# Recognizing an acidic surface on HicB

A protein surface rich in carboxylates poses a difficult problem for an antibody. Each acid is well hydrated, and covering it costs energy unless the binder replaces the displaced water with suitable partners. The site studied here, on HicB from Pseudomonadota, mixed such acids with exposed nonpolar side chains across both strands and helices.

Target sequence: MKLLNYKGYVGTIEADLENNILFGKLAYIRDLVTYEAESLSELEKEFRQSVDLYLQDCLELGKEPNKPFKGVFNVRIGEELHREATIIAGDRSLNAFVTEAIKEKIFREKPSLR

Starting antibody Fv: VH: QVQLQESGPGLVKPSETLSLTCTVSGFKGLKNVIHWVRQAPGKGLEWLGVIDDDGDTDYNTPFTSRLTISVDTSKNQFSLKLSSVTAADTAVYYCARALNGALKHWGQGTLVTVSS VL: EIVLTQSPDFQSVTPKEKVTITCRASQSVRHQLHWYQQKPDQSPKLLIKHIKYLHSGIPSRFSGSGSGTDFTLTINSLEAEDAATYYCQQTLTDQPTFGQGTKLEIK

Predicted starting complex, target first:
Amino acid sequence: MKLLNYKGYVGTIEADLENNILFGKLAYIRDLVTYEAESLSELEKEFRQSVDLYLQDCLELGKEPNKPFKGVFNVRIGEELHREATIIAGDRSLNAFVTEAIKEKIFREKPSLR
Amino acid sequence: QVQLQESGPGLVKPSETLSLTCTVSGFKGLKNVIHWVRQAPGKGLEWLGVIDDDGDTDYNTPFTSRLTISVDTSKNQFSLKLSSVTAADTAVYYCARALNGALKHWGQGTLVTVSS
Amino acid sequence: EIVLTQSPDFQSVTPKEKVTITCRASQSVRHQLHWYQQKPDQSPKLLIKHIKYLHSGIPSRFSGSGSGTDFTLTINSLEAEDAATYYCQQTLTDQPTFGQGTKLEIK
């Protein structure tokens, strides 16, 4: 599935083929931002405008925009995994260890990302 | 493509209730935010109210005692009822679908005349 | 209630001229200001959304600008088909309002 991309935001593409309408939303953020159009070129234009308006709205309200990929997130792995990961990491940072583990898991599960 | 069509009687007697239906087609299952707007002959646009697919409404303040807007989501039909009408309620009535606040899709309008 | 006051109410215009129409809000409407065109015996049509973004299919001779309380619709090089009534609308609050309209006629 191809996704729209603009200013670090990712947008979905959905189709109602019976009614010849395309629509979508900004993905991987909490705030709901939607767009729609009757052609793909117009949908991309609407998506870009929606991102720009979302960012302007956040600025005017003094709100930090939700971002889909910050590289930082919270996980709860329990005490046992936390202890084992810390011990195995040794002199490495726990962040570096976890980053490597995530890379390994992704490679095992995604044969067609390229 | 999204299409809106107003329907209802074109002539309503004074003191009776004006009842209109807006049928939205060409967009299944996603959020509809439907506004009702009217225009008296030779006059400007007057916002009446809004409803979403959850049935949440807001009405223009002078109309709160006479206006009811409702939705039947199974049919994508939005209804307007205006009670106790007078000649001042003679107008073309529009339904319009909002996208991010702007009224993107408009029906063609239906003239309602209030006359004895 | 947010009152939108358009200026002028009426303007007789010559083709190929630059025409400006203003909309002044009684309080800030941020970016929630839209413009519609209505030709005689037709439904209104969205021209410009959120101050400056042209709606699909609208000619590039139309543009919008402004911020907060003062907004302008501009037609760069008027064409005969642009004779119509133009309305601004705010949607910041749960009581959307329209301006009173500006009618453009061809001289």
């Amino acid at each position: 599935m191809k996704l729209l991309n603009y200013k670090g935001y990712v947008g979905t593409i959905e189709a109602d083929l019976e009614n010849n309408i395309l629509f979508g939303k900004l993905a991987y953020i909490r705030d709901l931002v939607t767009y729609e159009a009757e052609s793909l070129s117009e949908l991309e234009k609407e998506f870009r405008q929606s991102v720009d308006l979302y960012l302007q709205d956040c600025l005017e309200l003094g709100k930090e925009p939700n971002k889909p990929f910050k590289g930082v997130f919270n996980v709860r792995i329990g005490e046992e995994l936390h202890r084992e990961a810390t011990i195995i990491a040794g002199d490495r940072s726990l962040n570096a260890f976890v980053t490597e583990a995530i890379k390994e898991k992704i490679f095992r599960e995604k044969p067609s990302l390229r | 493509q999204v299409q809106l069509q107003e329907s209802g009687p074109g002539l309503v007697k004074p003191s009776e209730t004006l009842s209109l239906t807006c049928t939205v087609s060409g967009f299944k299952g996603l959020k509809n935010v439907i506004h009702w707007v009217r225009q008296a002959p030779g006059k400007g646009l007057e916002w009446l109210g809004v409803i979403d697919d959850d049935g949440d409404t807001d009405y223009n303040t002078p109309f709160t005692s006479r206006l009811t807007i409702s939705v039947d989501t199974s049919k994508n039909q939005f209804s307007l009822k205006l009670s106790s009408v007078t000649a001042a309620d003679t107008a073309v009535y529009y339904c319009a679908r909002a996208l991010n606040g702007a009224l993107k899709h408009w029906g063609q309008g239906t003239l309602v005349t209030v006359s004895s | 209630e947010i009152v939108l006051t358009q200026s002028p109410d009426f303007q007789s215009v010559t083709p190929k001229e630059k025409v400006t129409i203003t909309c002044r809000a009684s309080q800030s409407v941020r970016h929630q200001l839209h413009w519609y065109q209505q030709k005689p015996d037709q439904s209104p049509k969205l021209l410009i959304k959120h101050i400056k973004y042209l709606h699909s299919g609208i000619p590039s001779r139309f543009s919008g600008s402004g911020s907060g309380t003062d907004f302008t619709l501009t037609i760069n090089s008027l064409e005969a088909e642009d004779a119509a009534t133009y309305y601004c609308q705010q949607t910041l609050t749960d009581q959307p309002t329209f301006g009173q309209g500006t009618k453009l006629e061809i001289k």

All structures and binding effects described here were computed predictions, not measurements. Numbering is sequential along each chain, and binder residues are labelled heavy or light.

In the starting model, the heavy chain faced the target's strands, with heavy L30 against target F23 and heavy R97 and K104 forming salt bridges to target E36. The light chain faced the helices. Light H50 and Y53 covered target L53, while light K49 and R30 paired with target E46 and E60, respectively. This design was the first running best.

## Heavy CDR1 and the ends of the interface

The first variant combined heavy G26->Y, heavy L99->N and light R30->V. The predicted outcome for binding was essentially no change. Heavy Y26 gained a backbone hydrogen bond to target N19, and heavy N99 stayed against target E36. Light V30 still touched target E60 but lost the salt bridge and the contact with target L61. Gains and losses may have cancelled, and the edits were not kept.

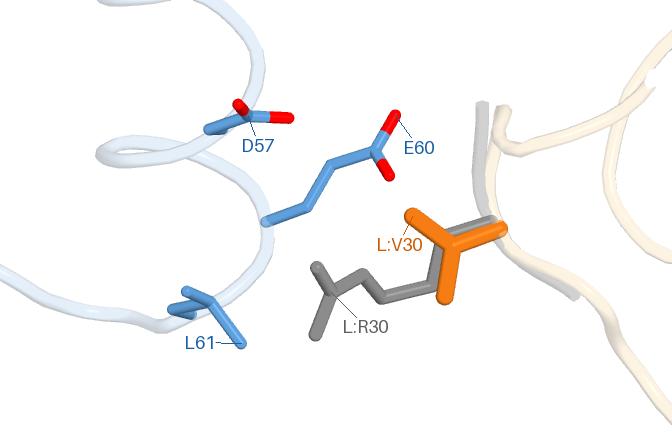
Light R30->V near target D57, E60 and L61, with the old side chain gray, the new one orange and target residues blue. The close-ups each come from a single predicted structure, whose polar contacts are dashed; the text goes by what most predictions agree on, which may be fewer bonds.

The short version for heavy L30->K, light R30->N and light Y53->F was likely worse binding. The complex could not be modelled reliably, so no new contacts were available to explain the decline. The edits removed a nonpolar side chain, a positive charge and a hydroxyl, any of which might have mattered.

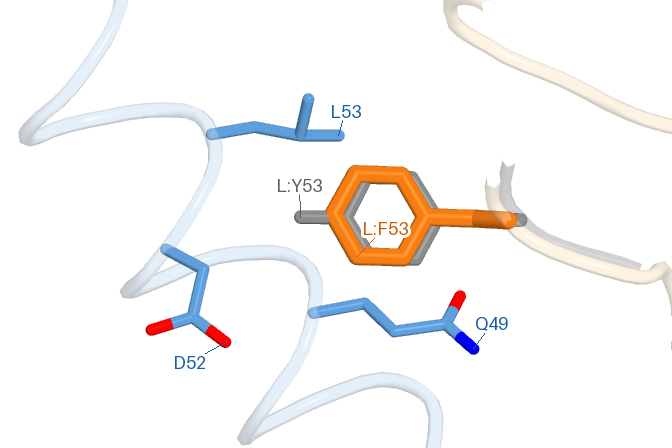
Light Y53->F with target Q49, D52 and L53.

Pairing heavy L30->K with heavy L99->N left the predicted stability of the complex about unchanged. Heavy K30 traded leucine's contact with target F23 for a hydrogen bond to target T34, and heavy N99 remained against target E36. The polar contact may have offset the lost nonpolar one. The starting design remained the running best.

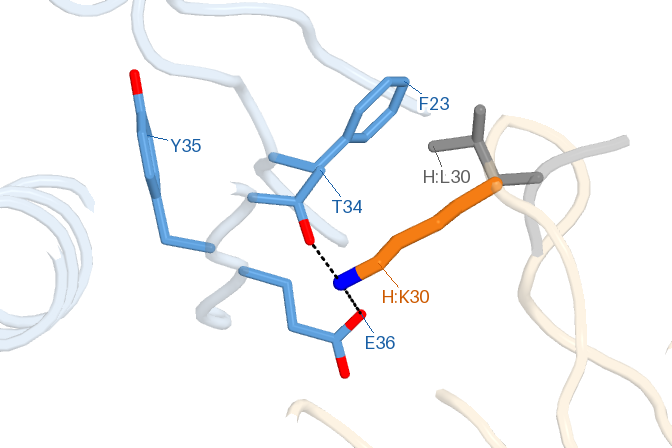
Heavy L30->K with target F23, T34, Y35 and E36.

Once heavy K28->S and heavy N100->S were introduced, the antibody became a tighter binder by prediction. Heavy K28 had only grazed target D16, whereas the serine settled against target I21 and F23 and hydrogen-bonded to target E36. Heavy L30 also gained contact with target T34, while heavy position 100 stayed marginal. A smaller residue plausibly let CDR1 sit closer, although neither edit was tested alone. This variant became the running best.

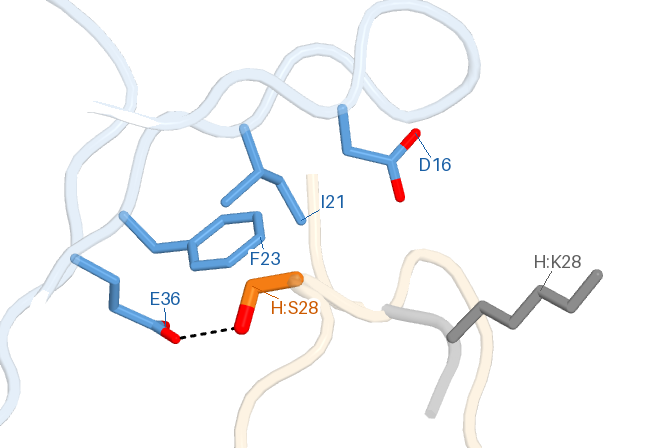
Heavy K28->S with target D16, I21, F23 and E36, the old binder superimposed on the new pose.

Heavy G29->P and heavy L30->H came next, and the result was a decline in predicted binding. Proline reached target I21 and F23, where glycine had made little contact, but heavy S28 lost those same partners. Histidine kept target T34 and hydrogen-bonded to target E36, yet gave up target F23. The loop appeared to have rearranged its contacts at the expense of leucine's fit against the aromatic ring.

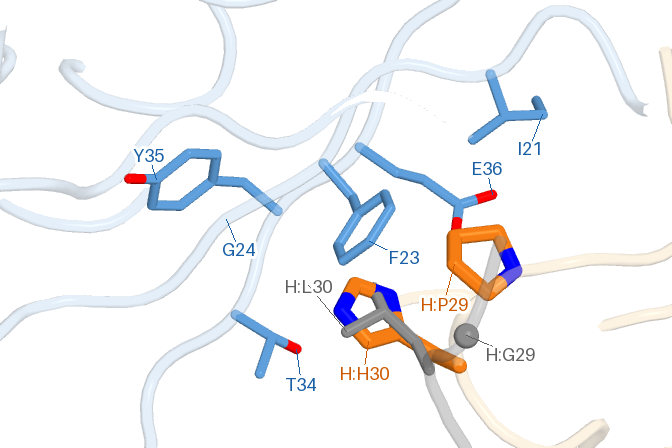
Heavy L30->H and G29->P with target I21, F23, T34 and E36.

## The helical face and the aromatic strand patch

For heavy F27->Y with light H31->Y, the forecast was worse binding. Heavy position 27 kept its backbone hydrogen bond to target N19. Light H31 had hydrogen-bonded to both target D57 and E60; tyrosine lay along the same stretch of helix but bonded only to target D57. Histidine's ring nitrogens may have suited the neighbouring acids better than a hydroxyl did.

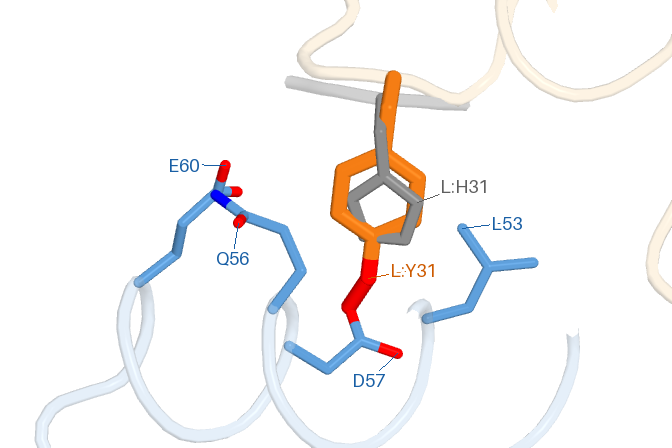
Light H31->Y with target L53, Q56, D57 and E60.

Heavy H105->Y with light H31->K was predicted to destabilize the complex greatly. No dependable binding geometry emerged. Heavy H105 had only brushed target E36, whereas light H31 had been closely engaged with the helix. That made the light edit the likelier cause, without establishing it.

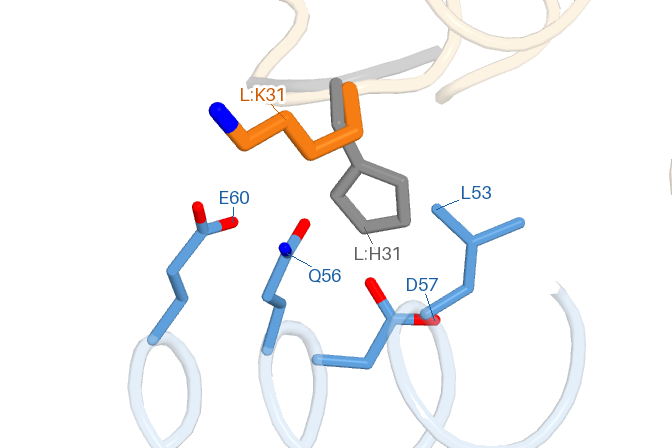
Light H31->K with target L53, Q56, D57 and E60.

With heavy S28->D and heavy L30->I in place, the antibody became a weaker binder in the model. Aspartate lost serine's contacts with target I21, F23 and E36 and brought a negative charge close to target D16. Isoleucine retained target F23 but no longer reached target T34 or E36. Both repulsion and altered branching could have contributed.

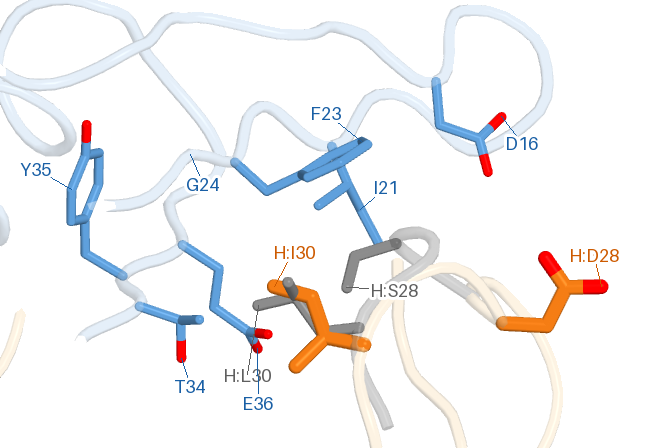
Heavy L30->I and S28->D with target D16, I21, F23, T34 and E36.

Another variant carried heavy G29->P, light K49->A and light Y53->S. The computed outcome was a large decline in binding, and the antibody could not be placed with confidence. Alanine could not reproduce the salt bridge from light K49 to target E46, and serine lacked the ring that had covered target Q49 and L53. Removing both probably undermined recognition of the helix, though the proline's share was unknown.

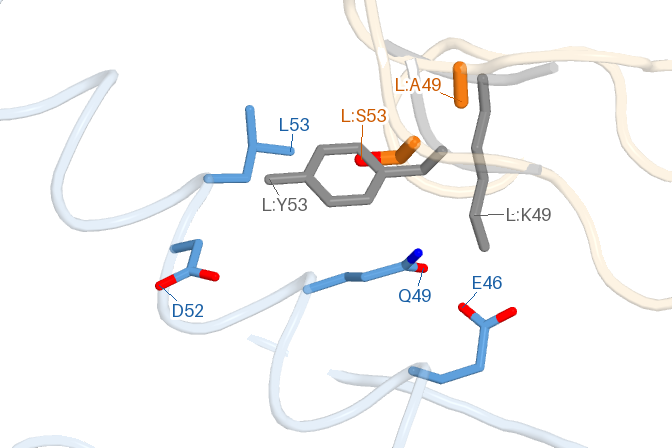
Light Y53->S and K49->A with target E46, Q49, D52 and L53.

In brief, heavy G29->A with heavy L30->V likely meant worse binding. Alanine made firmer contact with target F23, but heavy S28 lost target I21 and F23, as it had beside proline. The shorter valine touched target F23 without extending to target T34 or E36. Leucine's reach across the strands thus seemed useful.

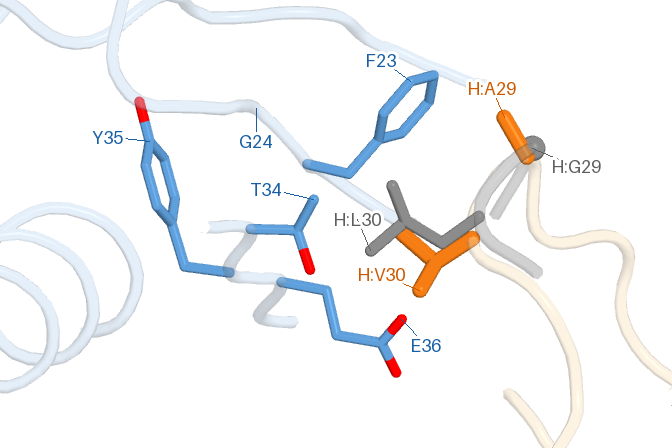
Heavy L30->V and G29->A with target F23, T34 and E36.

Light R30->Y together with light Y53->D destabilized the modelled complex. Light Y30 lay against target E60, as arginine had in the running best. Light D53 kept target Q49 but lost target L53, a nonpolar residue poorly suited to a carboxylate. Elsewhere, light H31 lost its hold on target D57, and a new backbone hydrogen bond from light L54 to target K45 apparently failed to compensate.

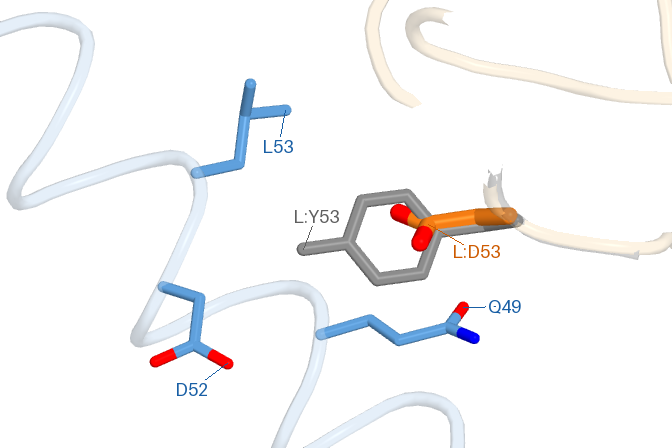
Light Y53->D with target Q49, D52 and L53.

After heavy G26->H and light Y53->R were introduced, the antibody was expected to be a much weaker binder. Its position on the target was too uncertain for contacts to be read. Arginine might seem a natural choice for an acidic target, but light Y53 had rested on the uncharged target Q49 and L53, where a ring plausibly fitted better. Replacing heavy G26, on the fringe of target N19 and I21, could also have disturbed its loop.

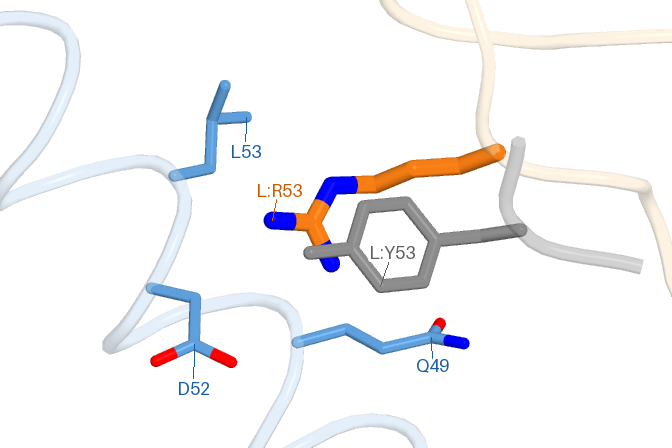
Light Y53->R with target Q49, D52 and L53.

## Heavy CDR3 and its flanking loops

The running best next received heavy L99->N and light H31->K, and predicted binding declined. Leucine had rested against target E36, whereas asparagine scarcely reached target T34 or E36. Light K31 formed a salt bridge with target E60 and stayed beside target Q56, but lost histidine's contacts with target L53 and D57. The new ion pair was apparently insufficient to cover the combined losses.

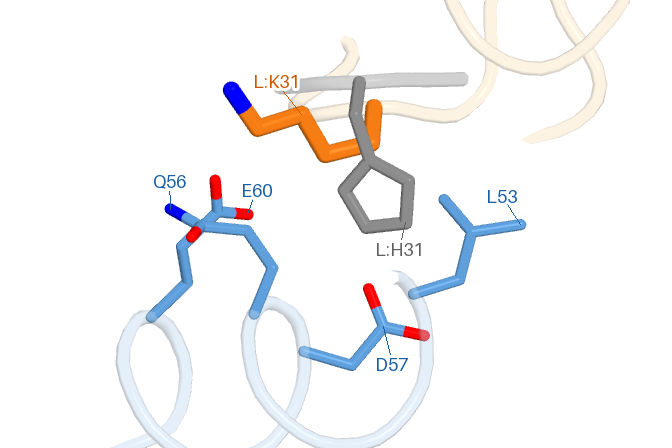
Light H31->K beside target L53, Q56, D57 and E60.

The short version for heavy G29->P, heavy L99->F and light Q32->Y was likely better binding. Phenylalanine extended leucine's contact with target E36 to target Y35 and E46, spanning strand and helix. Light Y32 hydrogen-bonded to target D57, which glutamine had hardly reached, and light R30 regained its salt bridge with target E60 and its contact with target L61. Proline met target D16, I21 and F23, although heavy S28 again lost its nonpolar contacts and heavy K104 lost a hydrogen bond to the backbone of target E36. All three edits entered the new running best, their separate contributions unresolved.

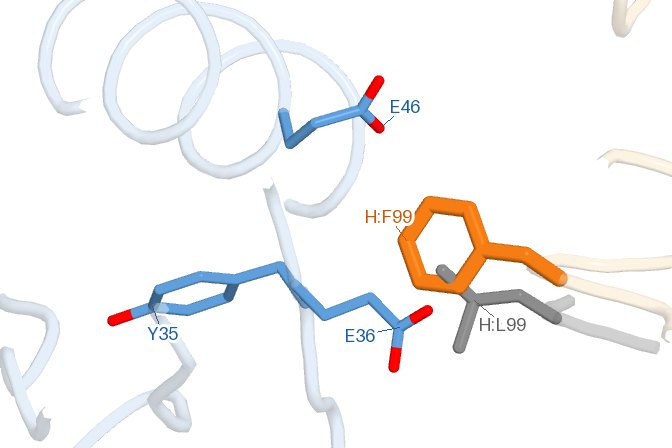
Heavy L99->F with target Y35, E36 and E46.

Heavy F27->I, heavy L30->V and light R30->E strongly destabilized the predicted complex. Light R30 had formed salt bridges with target D57 and E60, and glutamate replaced that attraction with a like charge near target E60. This was the most evident liability, but heavy V30 also lost target T34, and light H31 lost target L53. Heavy I27 preserved the backbone bond to target N19, while heavy K104 gained a salt bridge with target E36.

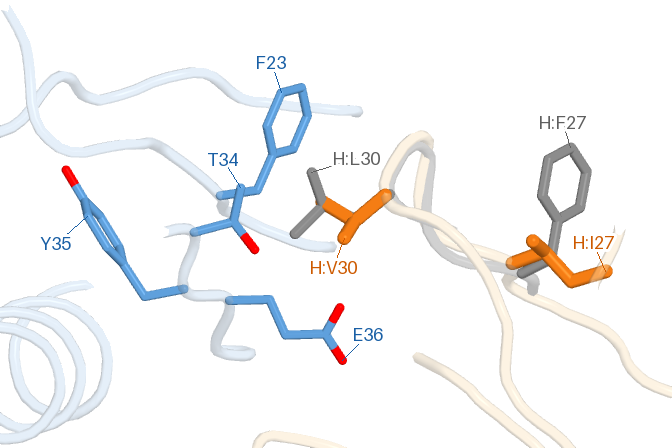
Heavy L30->V and F27->I with target F23, T34, Y35 and E36.

Once heavy S100->K and light H50->F were introduced, the antibody became a tighter binder in the calculation. Serine had only skimmed target L53, whereas the longer lysine hydrogen-bonded to the backbone of target T34 and to target S50. Light F50 retained histidine's contact with target L53 while offering it a less polar ring. Heavy K104 gained a salt bridge with target E36 and light H31 a hydrogen bond to target E60, although light R30 lost target L61 and light H31 lost target L53. Both edits were carried into the running best.

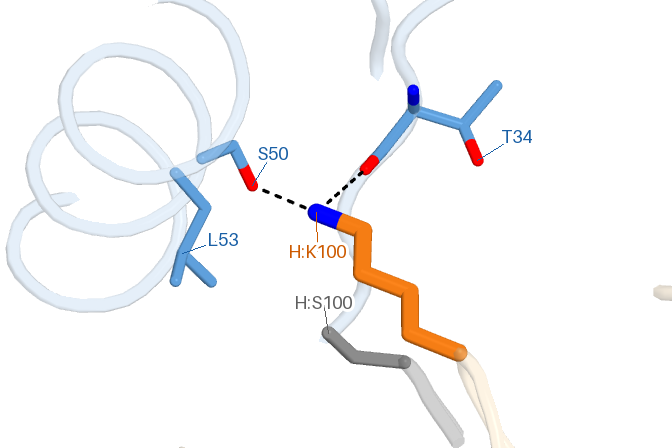
Heavy S100->K with target T34, S50 and L53.

Heavy K100->S was then combined with heavy H105->K. The expected outcome for binding was a decline. Serine made no lasting contact with the target, forfeiting the bonds to target T34 and S50. Heavy K105 formed a salt bridge with target E38, and heavy F99 gained target T34, but these additions seemed worth less than the hydrogen bonds linking strand and helix.

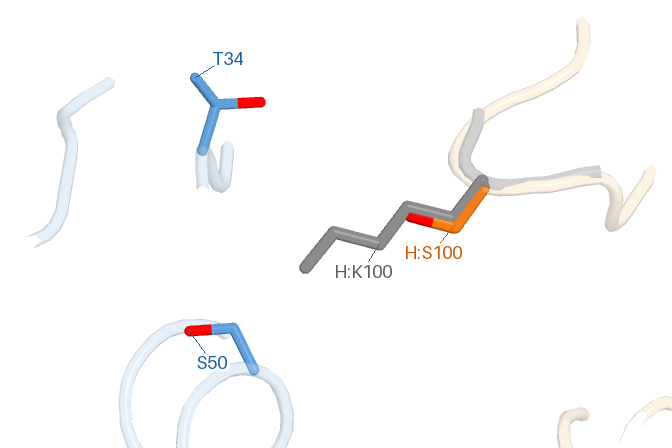
Heavy K100->S with target T34 and S50.

For heavy S28->K with heavy P29->G, the forecast was little or no change in binding. Serine had been only loosely near target N19 and I21, while lysine lay against target D16 and made a backbone hydrogen bond to it. Glycine gave up proline's contacts with target D16 and F23. The exchange appeared even, suggesting that proline was not essential, and the running best was retained.

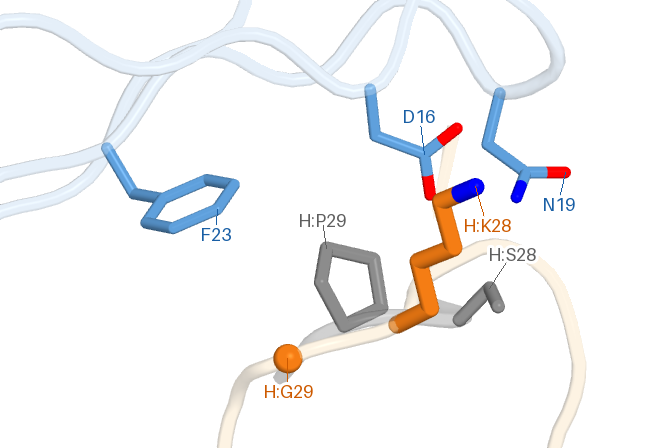
Heavy S28->K and P29->G with target D16, N19 and F23.

## The interface as a whole

The overall best design carried heavy K28->S, G29->P, L99->F and N100->K, together with light Q32->Y and H50->F. It was predicted to bind far better than the starting antibody, with moderate confidence in the modelled interface.

Final sequences: VH: QVQLQESGPGLVKPSETLSLTCTVSGFSPLKNVIHWVRQAPGKGLEWLGVIDDDGDTDYNTPFTSRLTISVDTSKNQFSLKLSSVTAADTAVYYCARAFKGALKHWGQGTLVTVSS VL: EIVLTQSPDFQSVTPKEKVTITCRASQSVRHYLHWYQQKPDQSPKLLIKFIKYLHSGIPSRFSGSGSGTDFTLTINSLEAEDAATYYCQQTLTDQPTFGQGTKLEIK

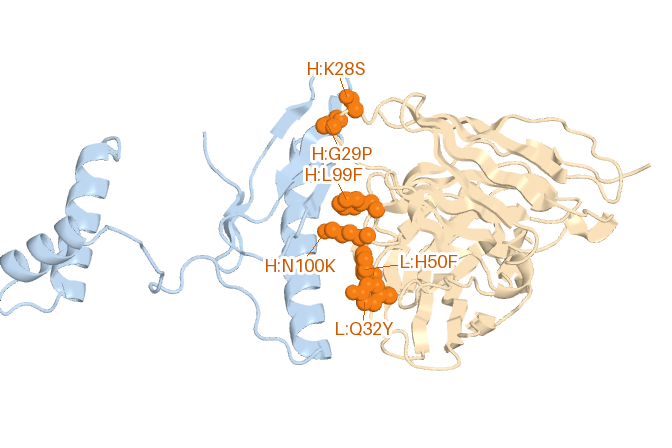
The whole final complex, with the target pale blue, the binder pale orange and side chains that differ from the start shown as orange spheres.

On the strands, the predictions favored an aromatic residue at heavy 99 against target Y35 and E36, and a long hydrogen-bond donor at heavy 100 reaching target T34 and S50. Heavy R97 and K104 supplied positive partners for target E36, although neither was varied. Leucine at heavy 30 suited target F23; lysine was tolerated in one combination, while variants with histidine, isoleucine or valine fared worse. The preferences at heavy 28 and 29 appeared to depend on the surrounding residues.

On the helices, the predictions favored arginine, histidine and tyrosine at light 30, 31 and 32, offering charge and hydrogen bonds to target D57 and E60. They also favored rings at light 50 and 53 over target L53, with lysine at light 49 beside target E46. Because edits always came in groups, these preferences remained inferences. The choices they argued against were acids near target D16 or E60, small or charged replacements for light Y53, and trading away the hydrogen bonds of light H31 or heavy K100 for a new salt bridge.